Substitutions in a minibinder against YceD

The target was the large ribosomal RNA subunit accumulation protein YceD from a gammaproteobacterium: MSQRLPARVDPRRLAREGRQLAGRLPLASMQRLGPYLHGTEGEVEVELAFGIDVVGITYVRGSARARVELVCQRCLEPMAAELEAQFALGVVASEREGEQLPETYEPLVAGDEPIQLAGVIEDELILAMPIIARHRLEECPASERASASVSGPEAGADSHPFAILKKLKTKH

The starting design was a 68-residue minibinder: MRVRRRFSRQTRRRLERMIEQLKQAFDDDDEELRRLERRVDAGEFTDELLDILLELLRRVQEEKKIAQ

In silico complex, binder last:
């Protein structure tokens, strides 16, 4: 059973120590992301490696995975989705320093105070959110009805994913 | 006071793909979508960028619920 990660860490100290952290964060602690999910029970699995690279950049490299529930945009029933993010952050003291980082890193501006891990992980999960959430075709209740009625031909040429979203825009 | 950040190549590509999908859901002149595009073009990875993205996601979800 994985440990709960510490809420706050000093990334420069952990990097000097070459530390690796692996554990879990509660999905409920993702306060900006949570309202966009069909529930916040469960946890985010996180792996982090802190270090200093060959040119002297202090980094945090890692991954986050979470199984979440979203609402399928085709049938409007809950669906399971896997959010996965991999990231490499360069720890810098200011925005100006961040502008000098190689393109392989994104800046993590951190002063002398510890950082909140949940915030860092939440940012990455937000970027991992699907814009259009749909069941796989064979798993969607709406698809099961369509398959039973139509065999062979493609289900409607106008069933393109974006067509449903355009209908939503026209109601305003 | 704004905080400017540069994103990685990987994150820029991901944001560009997300913007392409959002353009299928919103009019080209949607103000929030335009704001997101400008920040991505400028390389501004900030809390404001993520807030704009979340608001667009909320609008997609809420519009779908209303259309139900």
């Amino acid at each position: 059973m994985s440990q709960r990660l510490p809420a706050r860490v000093d990334p420069r100290r952990l990097a000097r120590e070459g530390r690796q952290l692996a554990g879990r964060l509660p999905l409920a602690s993702m306060q900006r992301l949570g309202p966009y999910l069909h529930g916040t029970e469960g946890e985010v699995e996180v792996e982090l490696a802190f270090g200093i690279d060959v040119v002297g950049i202090t980094y945090v490299r890692g991954s986050a995975r979470a199984r979440v529930e979203l609402v399928c945009q085709r049938c409007l029933e809950p669906m399971a989705a896997e959010l996965e993010a991999q990231f490499a952050l360069g720890v810098v003291a200011s925005e100006r320093e961040g502008e000098q980082l190689p393109e392989t890193y994104e800046p993590l501006v951190a002063g002398d105070e510890p950082i909140q891990l949940a915030g860092v992980i939440e940012d990455e999960l937000i970027l991992a959110m699907p814009i259009i959430a749909r069941h796989r075709l064979e798993e969607c209740p709406a698809s099961e009805r369509a398959s039973a009625s139509v065999s062979g031909p493609e289900a409607g040429a106008d069933s393109h994913p974006f067509a449903i979203l355009k209908k939503l825009k026209t109601k305003h | 006071m704004r905080v400017r950040r540069r994103f990685s190549r990987q994150t820029r590509r991901r944001l560009e793909r997300m913007i392409e999908q959002l353009k299928q859901a919103f009019d080209d002149d949607d103000e929030e979508l335009r704001r997101l595009e400008r920040r991505v073009d400028a390389g501004e990875f900030t809390d404001e960028l993520l807030d704009i993205l979340l608001e667009l996601l909320r609008r997609v979800q809420e519009e779908k619920k209303i259309a139900q």

The binder's N-terminal loop and the start of helix 1 lay against an acidic stretch of the target, including E95, E103 and E106. Helices 1 and 3 covered the hydrophobic target residues I126, L127 and I131, and helix 3 also reached target R32, Y36 and Q73. All structures and binding effects here were computed, and would need experiments to confirm them. Each design was built on, and compared with, the best so far, called the incumbent.

In design 1, R58→E/K64→R likely made the binder much looser than the incumbent. Both positions lay on helix 3, where R58 had packed against target Y36 and K64 against target Q73. The variant could not be placed reliably on the target. Reversing the charge at 58 was the more drastic change, but neither substitution was tested alone.

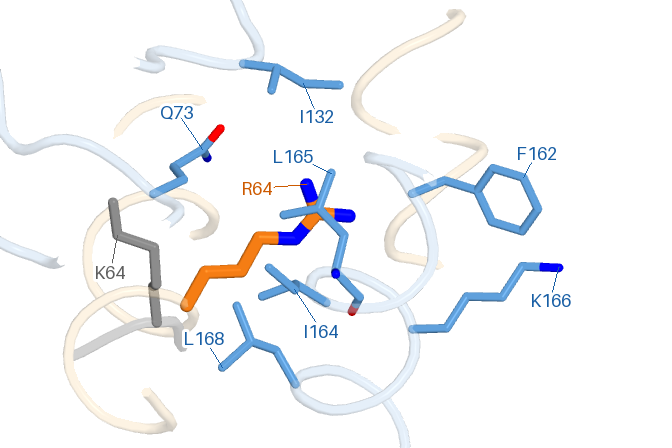
K64→R laid onto the incumbent's pose near target Q73 and I132, with the old side chain gray, the new one orange and target residues blue. In every panel, a dashed line is a polar contact in that particular model; the text goes by what most predictions agree on, which may be fewer bonds.

With A25→D, design 2 was predicted to bind less avidly. A25, on helix 1, had only grazed target L165, and the aspartate found no lasting partner. The pose shifted and binder R14 gained a hydrogen bond to the backbone of target L127, so the contacts did not readily explain the decline.

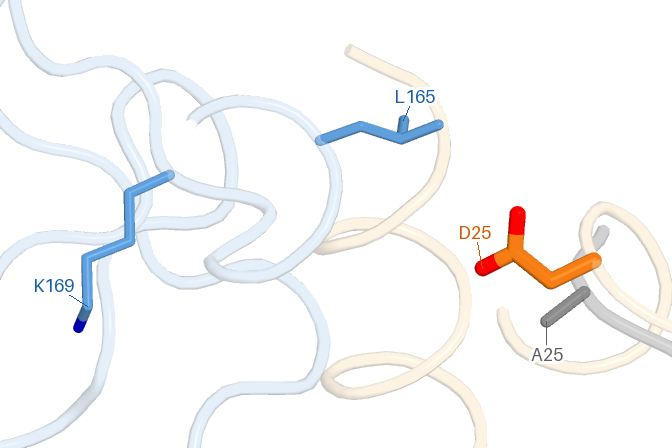
A25→D with target L165 and K169.

In design 3, L15→Q/V60→T read as a large predicted loss for binding. L15 on helix 1 had rested on target L127, while V60 on helix 3 had brushed target Q73 and I131. No dependable pose emerged. Both substitutions made hydrophobic side chains polar, which may have weakened the interface or the binder's own core.

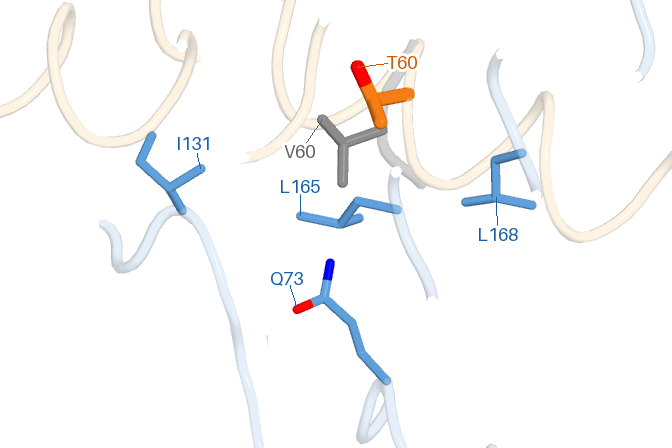
V60→T laid onto the incumbent's pose near target Q73 and I131.

The prediction for F26→L, design 4, listed its effect on binding as favorable. Neither side chain at this loop position held a consistent contact with the target. The pose shifted, so the smaller residue may have acted indirectly, through the binder's own packing. This design became the incumbent.

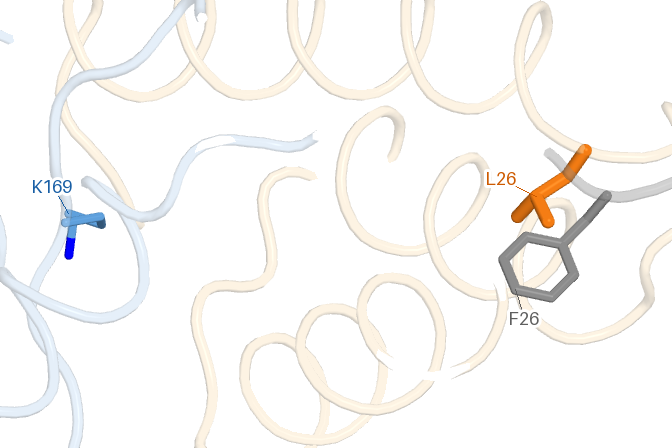
F26→L with target K169.

Design 5 looked at R6→N/S8→G/Q24→R/Q61→F, and the predicted call was enhanced binding. In the N-terminal loop, N6 packed against target E95 and P107, where arginine had made only glancing contacts. G8 kept the backbone hydrogen bond to target E106 but gave up serine's other contacts. Position 24 had no stable partner before or after. On helix 3, F61 packed on target A133, whereas glutamine had skimmed target Y36 and Q73.

As the pose shifted, binder R4 gained salt bridges to target E106 and E124, and binder D47 moved away from the like charge of target D123. The benefit could not be assigned to one substitution, and all four were carried forward.

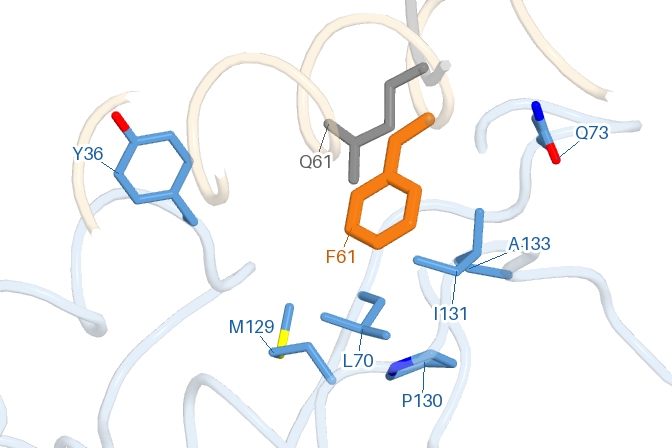
Q61→F with target Y36, Q73 and A133.

Next came design 6, carrying R4→L/R14→Q/D47→S/L54→E, which was predicted to underperform the incumbent by far. R4 had formed salt bridges with target E106 and E124, R14 with target E124, and D47 with target R32. L54 had nestled against target R32, Y36 and I126. Removing those ion pairs while putting a charge on a hydrophobic patch plausibly explained why no reliable pose remained.

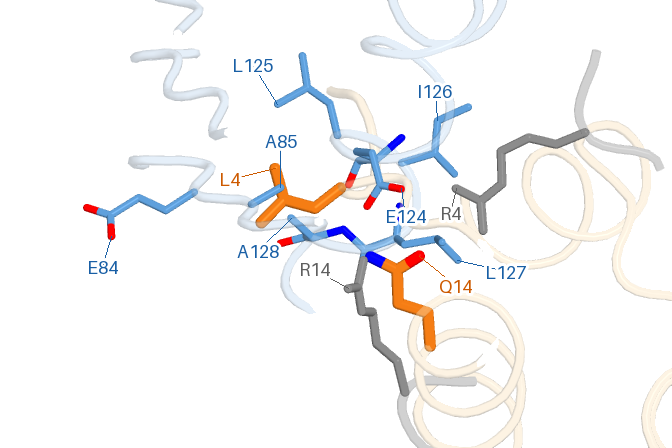
R4→L/R14→Q laid onto the incumbent's pose near target E124 and L127.

In design 7, K64→I likely made the binder looser. The lysine had lightly touched target Q73 and K169, and the isoleucine packed on target Q73. The closer contact brought no predicted benefit, perhaps because a branched hydrocarbon suited this polar neighbor poorly.

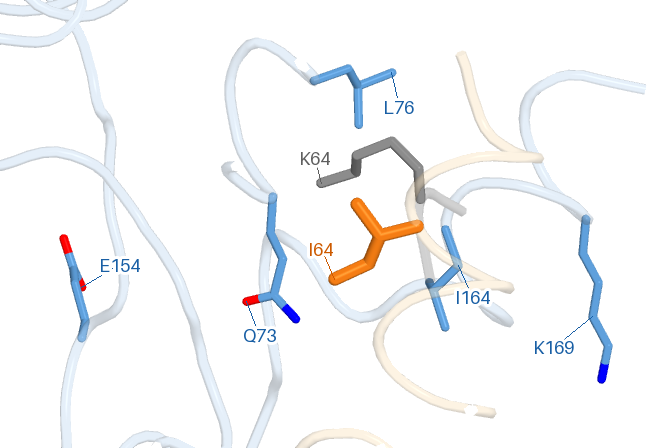
K64→I with target Q73, L76 and K169.

With R14→K/K64→Q, design 8 was expected to bind about as before. K14 still lay on target L127 but lacked arginine's salt bridge to target E124, and Q64 had no persistent contact. Unless the two effects cancelled, neither that bridge nor the charge at 64 was essential. The incumbent stayed.

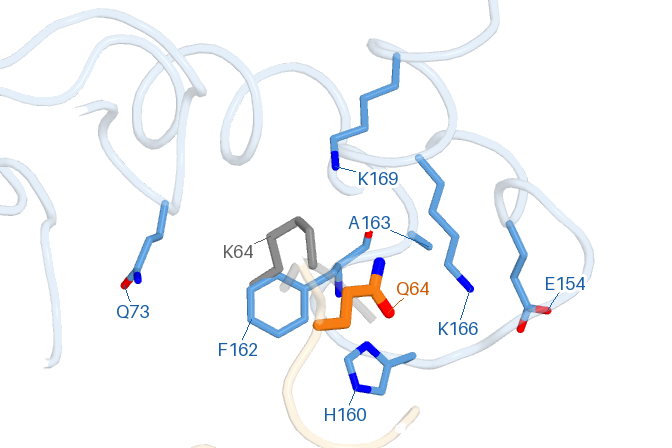
K64→Q with target Q73 and K169.

In design 9, F7→Y/D47→N amounted to a large computed loss for binding. Both aromatic residues at loop position 7 only skirted target E106 and P107. D47 had formed a salt bridge with target R32, whereas neutral N47 offered a backbone hydrogen bond. Binder R4 also lost its bridge to target E106. The missing ion pairs were a plausible cause, though the tyrosine could have contributed.

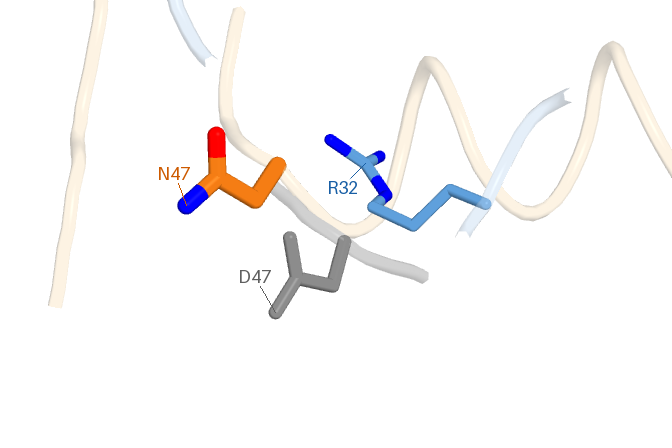
D47→N with target R32.

For R2→E/L15→A/L54→V/R58→H, design 10, the predicted effect on binding was strongly unfavorable. R2 had paired with target D123, which a glutamate would tend to repel. The other substitutions shortened side chains that had covered target L127 (from L15), target R32, Y36 and I126 (from L54), and target Y36 (from R58). The complex could not be modelled with confidence, and no single cause stood out.

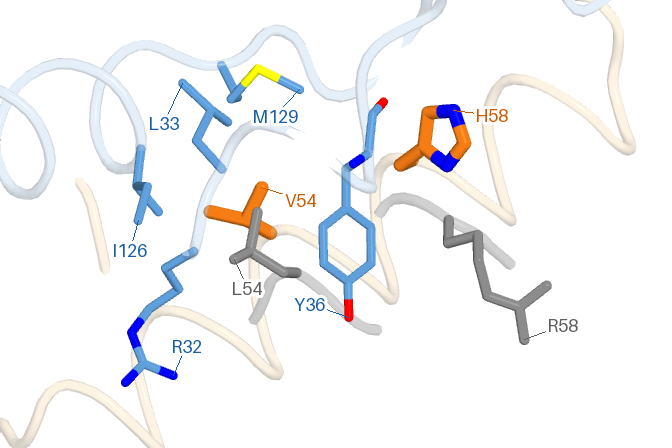
L54→V/R58→H laid onto the incumbent's pose near target R32, Y36 and I126.

Design 11 looked at F61→E, and the predicted call was sharply reduced binding. The phenylalanine had packed against target A133, and with glutamate no convincing pose was found. Since this substitution came alone, it suggested that the site accepted an aromatic ring far more readily than a negative charge, which is costly to shield from water.

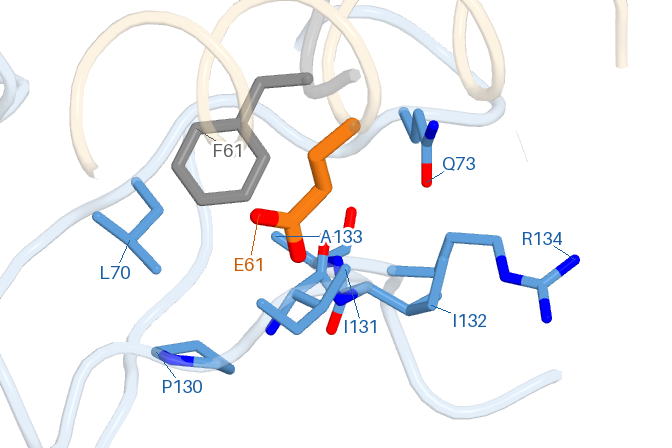
F61→E laid onto the incumbent's pose near target Q73, I131 and A133.

Design 12 carried L57→R/K65→R and was predicted to outperform the incumbent. L57 on helix 3 had packed on target M129 and I131. R57 kept that packing and added hydrogen bonds to the backbone of target I126, M129 and P130. Arginine can do both because its hydrocarbon stem ends in a group rich in hydrogen-bond donors. R65 reached target L76, where lysine had found no regular partner, while binder L15 lost contact with target L127. Either substitution could have supplied the gain, and both were kept.

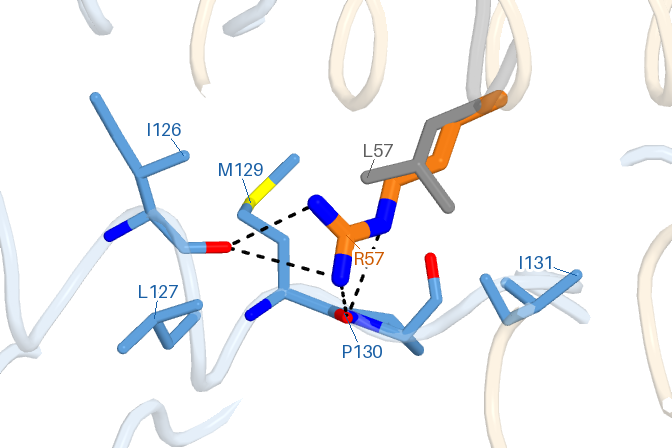
L57→R with target I126, M129, P130 and I131.

In design 13, M18→R likely made the binder looser. M18 on helix 1 had covered target L127 and I131. R18 still packed on target I131 and hydrogen-bonded to the backbone of target L127 and M129. However, the pose shifted, and binder R2, V3 and R4 lost polar contacts with target D123, V109 and E106, respectively. The new bonds apparently did not repay those distant losses.

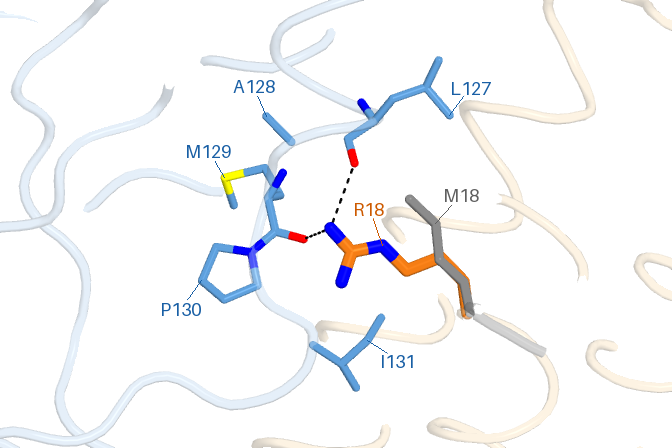
M18→R with target L127, M129 and I131.

With R5→H/L22→V/L54→F/E55→P, design 14 was predicted to bind far less avidly. R5 had leaned on target E95, L22 on target I131, and L54 on target R32, L33, Y36 and I126, while E55 had scarcely met target Y36. The variant's placement was uncertain. Proline could have disrupted helix 3 and phenylalanine could have crowded its site, but these effects were not separated.

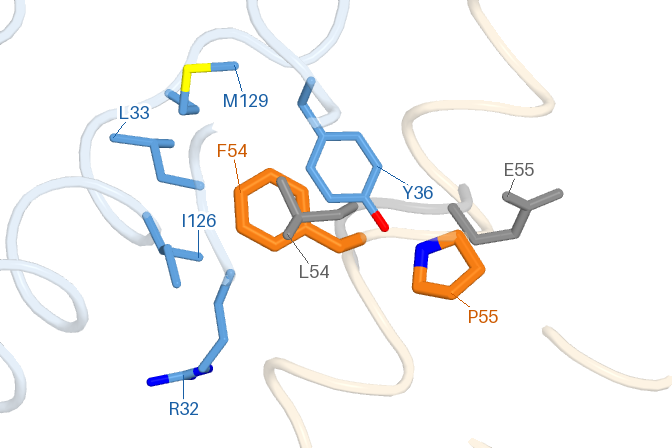
L54→F/E55→P with target R32, L33, Y36 and I126.

In design 15, Q10→H/R13→L/L53→F/R57→D came out as a large predicted loss for binding. Q10 had hydrogen-bonded to target E103 and E106, R13 had formed a salt bridge with target E103, and L53 had brushed target I126 and L127. No trustworthy pose resulted. Among several possible causes, aspartate lacked both the reach and the donors with which R57 had engaged the target backbone.

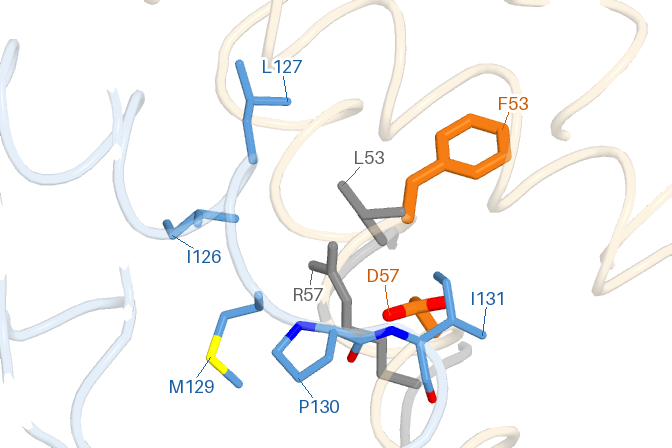
L53→F/R57→D laid onto the incumbent's pose near target I126, M129 and I131.

The prediction for R14→Y/F61→Q, design 16, was strongly unfavorable for binding. The binder adopted a different pose. Y14 still packed on target L127, but its hydrogen bond went to the backbone of target D123 instead of L127. In the incumbent, F61 now sat against target V71, Q73 and L76, whereas Q61 made only faint contacts. This fitted a preference for the ring at 61, although the tyrosine might also have been responsible.

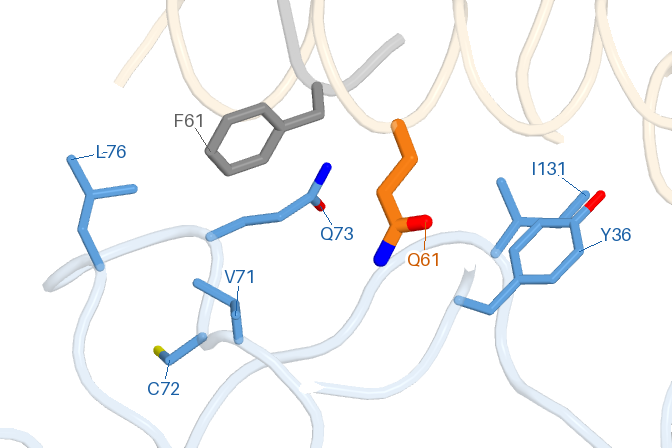
F61→Q with target V71, Q73 and L76.

Design 17 looked at K64→I on the newer incumbent, and the predicted call was reduced binding. Both side chains packed on target Q73. Elsewhere, binder V3 and R4 lost their hold on target L108, V3 lost its backbone bond to target V109, and binder D47 approached the like charge of target D123. Isoleucine had thus been disfavored in two backgrounds, though the local contact did not show why.

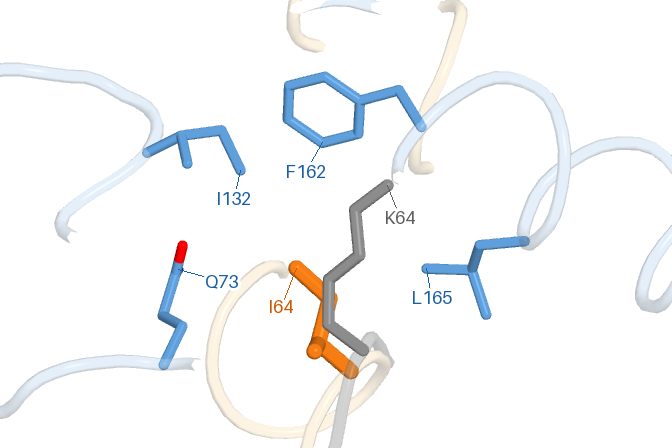
K64→I with target Q73 and I132.

Design 18 carried R9→K/E32→V and was predicted to underperform the incumbent. Arginine and lysine at position 9 both packed on target E103, and binder position 32, on helix 2, had no sustained target contact in either form. Binder V60 even gained a backbone hydrogen bond to target Q73. The contacts left this result unexplained.

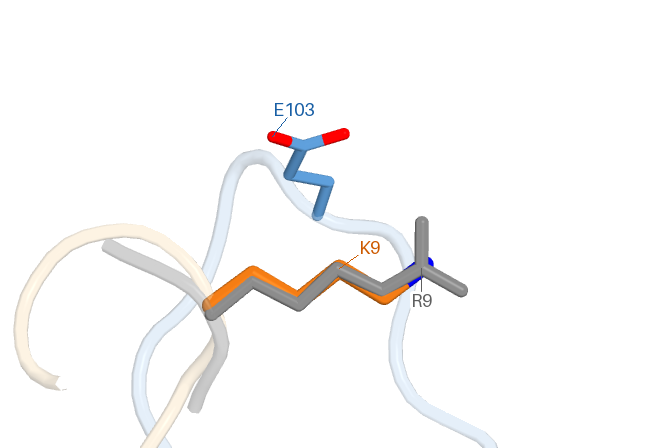
R9→K with target E103.

The best overall was design 12, which combined R6→N/S8→G/Q24→R/F26→L/L57→R/F61 in place of Q61/K65→R. It had a confidently modelled interface and was predicted to bind far better than the start.

Its sequence was: MRVRRNFGRQTRRRLERMIEQLKRALDDDDEELRRLERRVDAGEFTDELLDILLELRRRVFEEKRIAQ

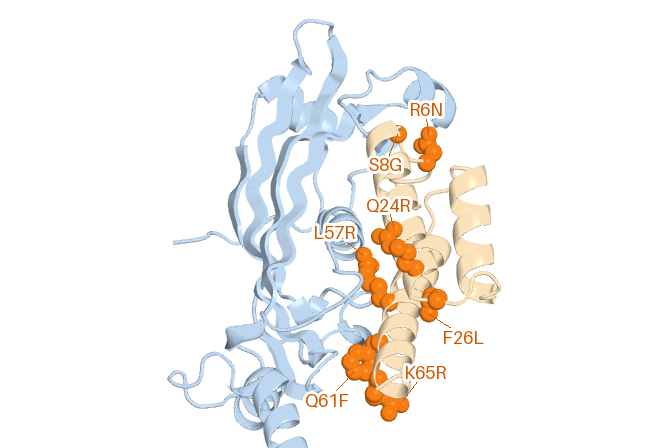
The final complex, with the target pale blue, the binder pale orange and side chains that differ from the start as orange spheres.

Taken together, the predictions favored complementary charges around a hydrophobic center. Binder R2, R4 and R13 paired with the target's acidic D123, E106, E124 and E103, while binder D47 and D51 paired with target R32. Binder V3 tied the N-terminal loop to the backbone of target V109. In the center, binder M18, L22, F45, L50 and L54 supplied nonpolar surface for target I126, L127 and I131. Along helix 3, the favored design had an arginine at 57 that both packed and bonded to the target backbone, an aromatic ring at 61, and an arginine at 65 against target L76.

As single substitutions, the predictions disfavored aspartate at 25, glutamate at 61, arginine at 18 and isoleucine at 64. Replacing L54 or neutralizing D47 also fared badly, though only alongside other changes. The favored designs combined local packing with contacts along the whole interface, and an added hydrogen bond was not enough when the N-terminal loop lost its grip.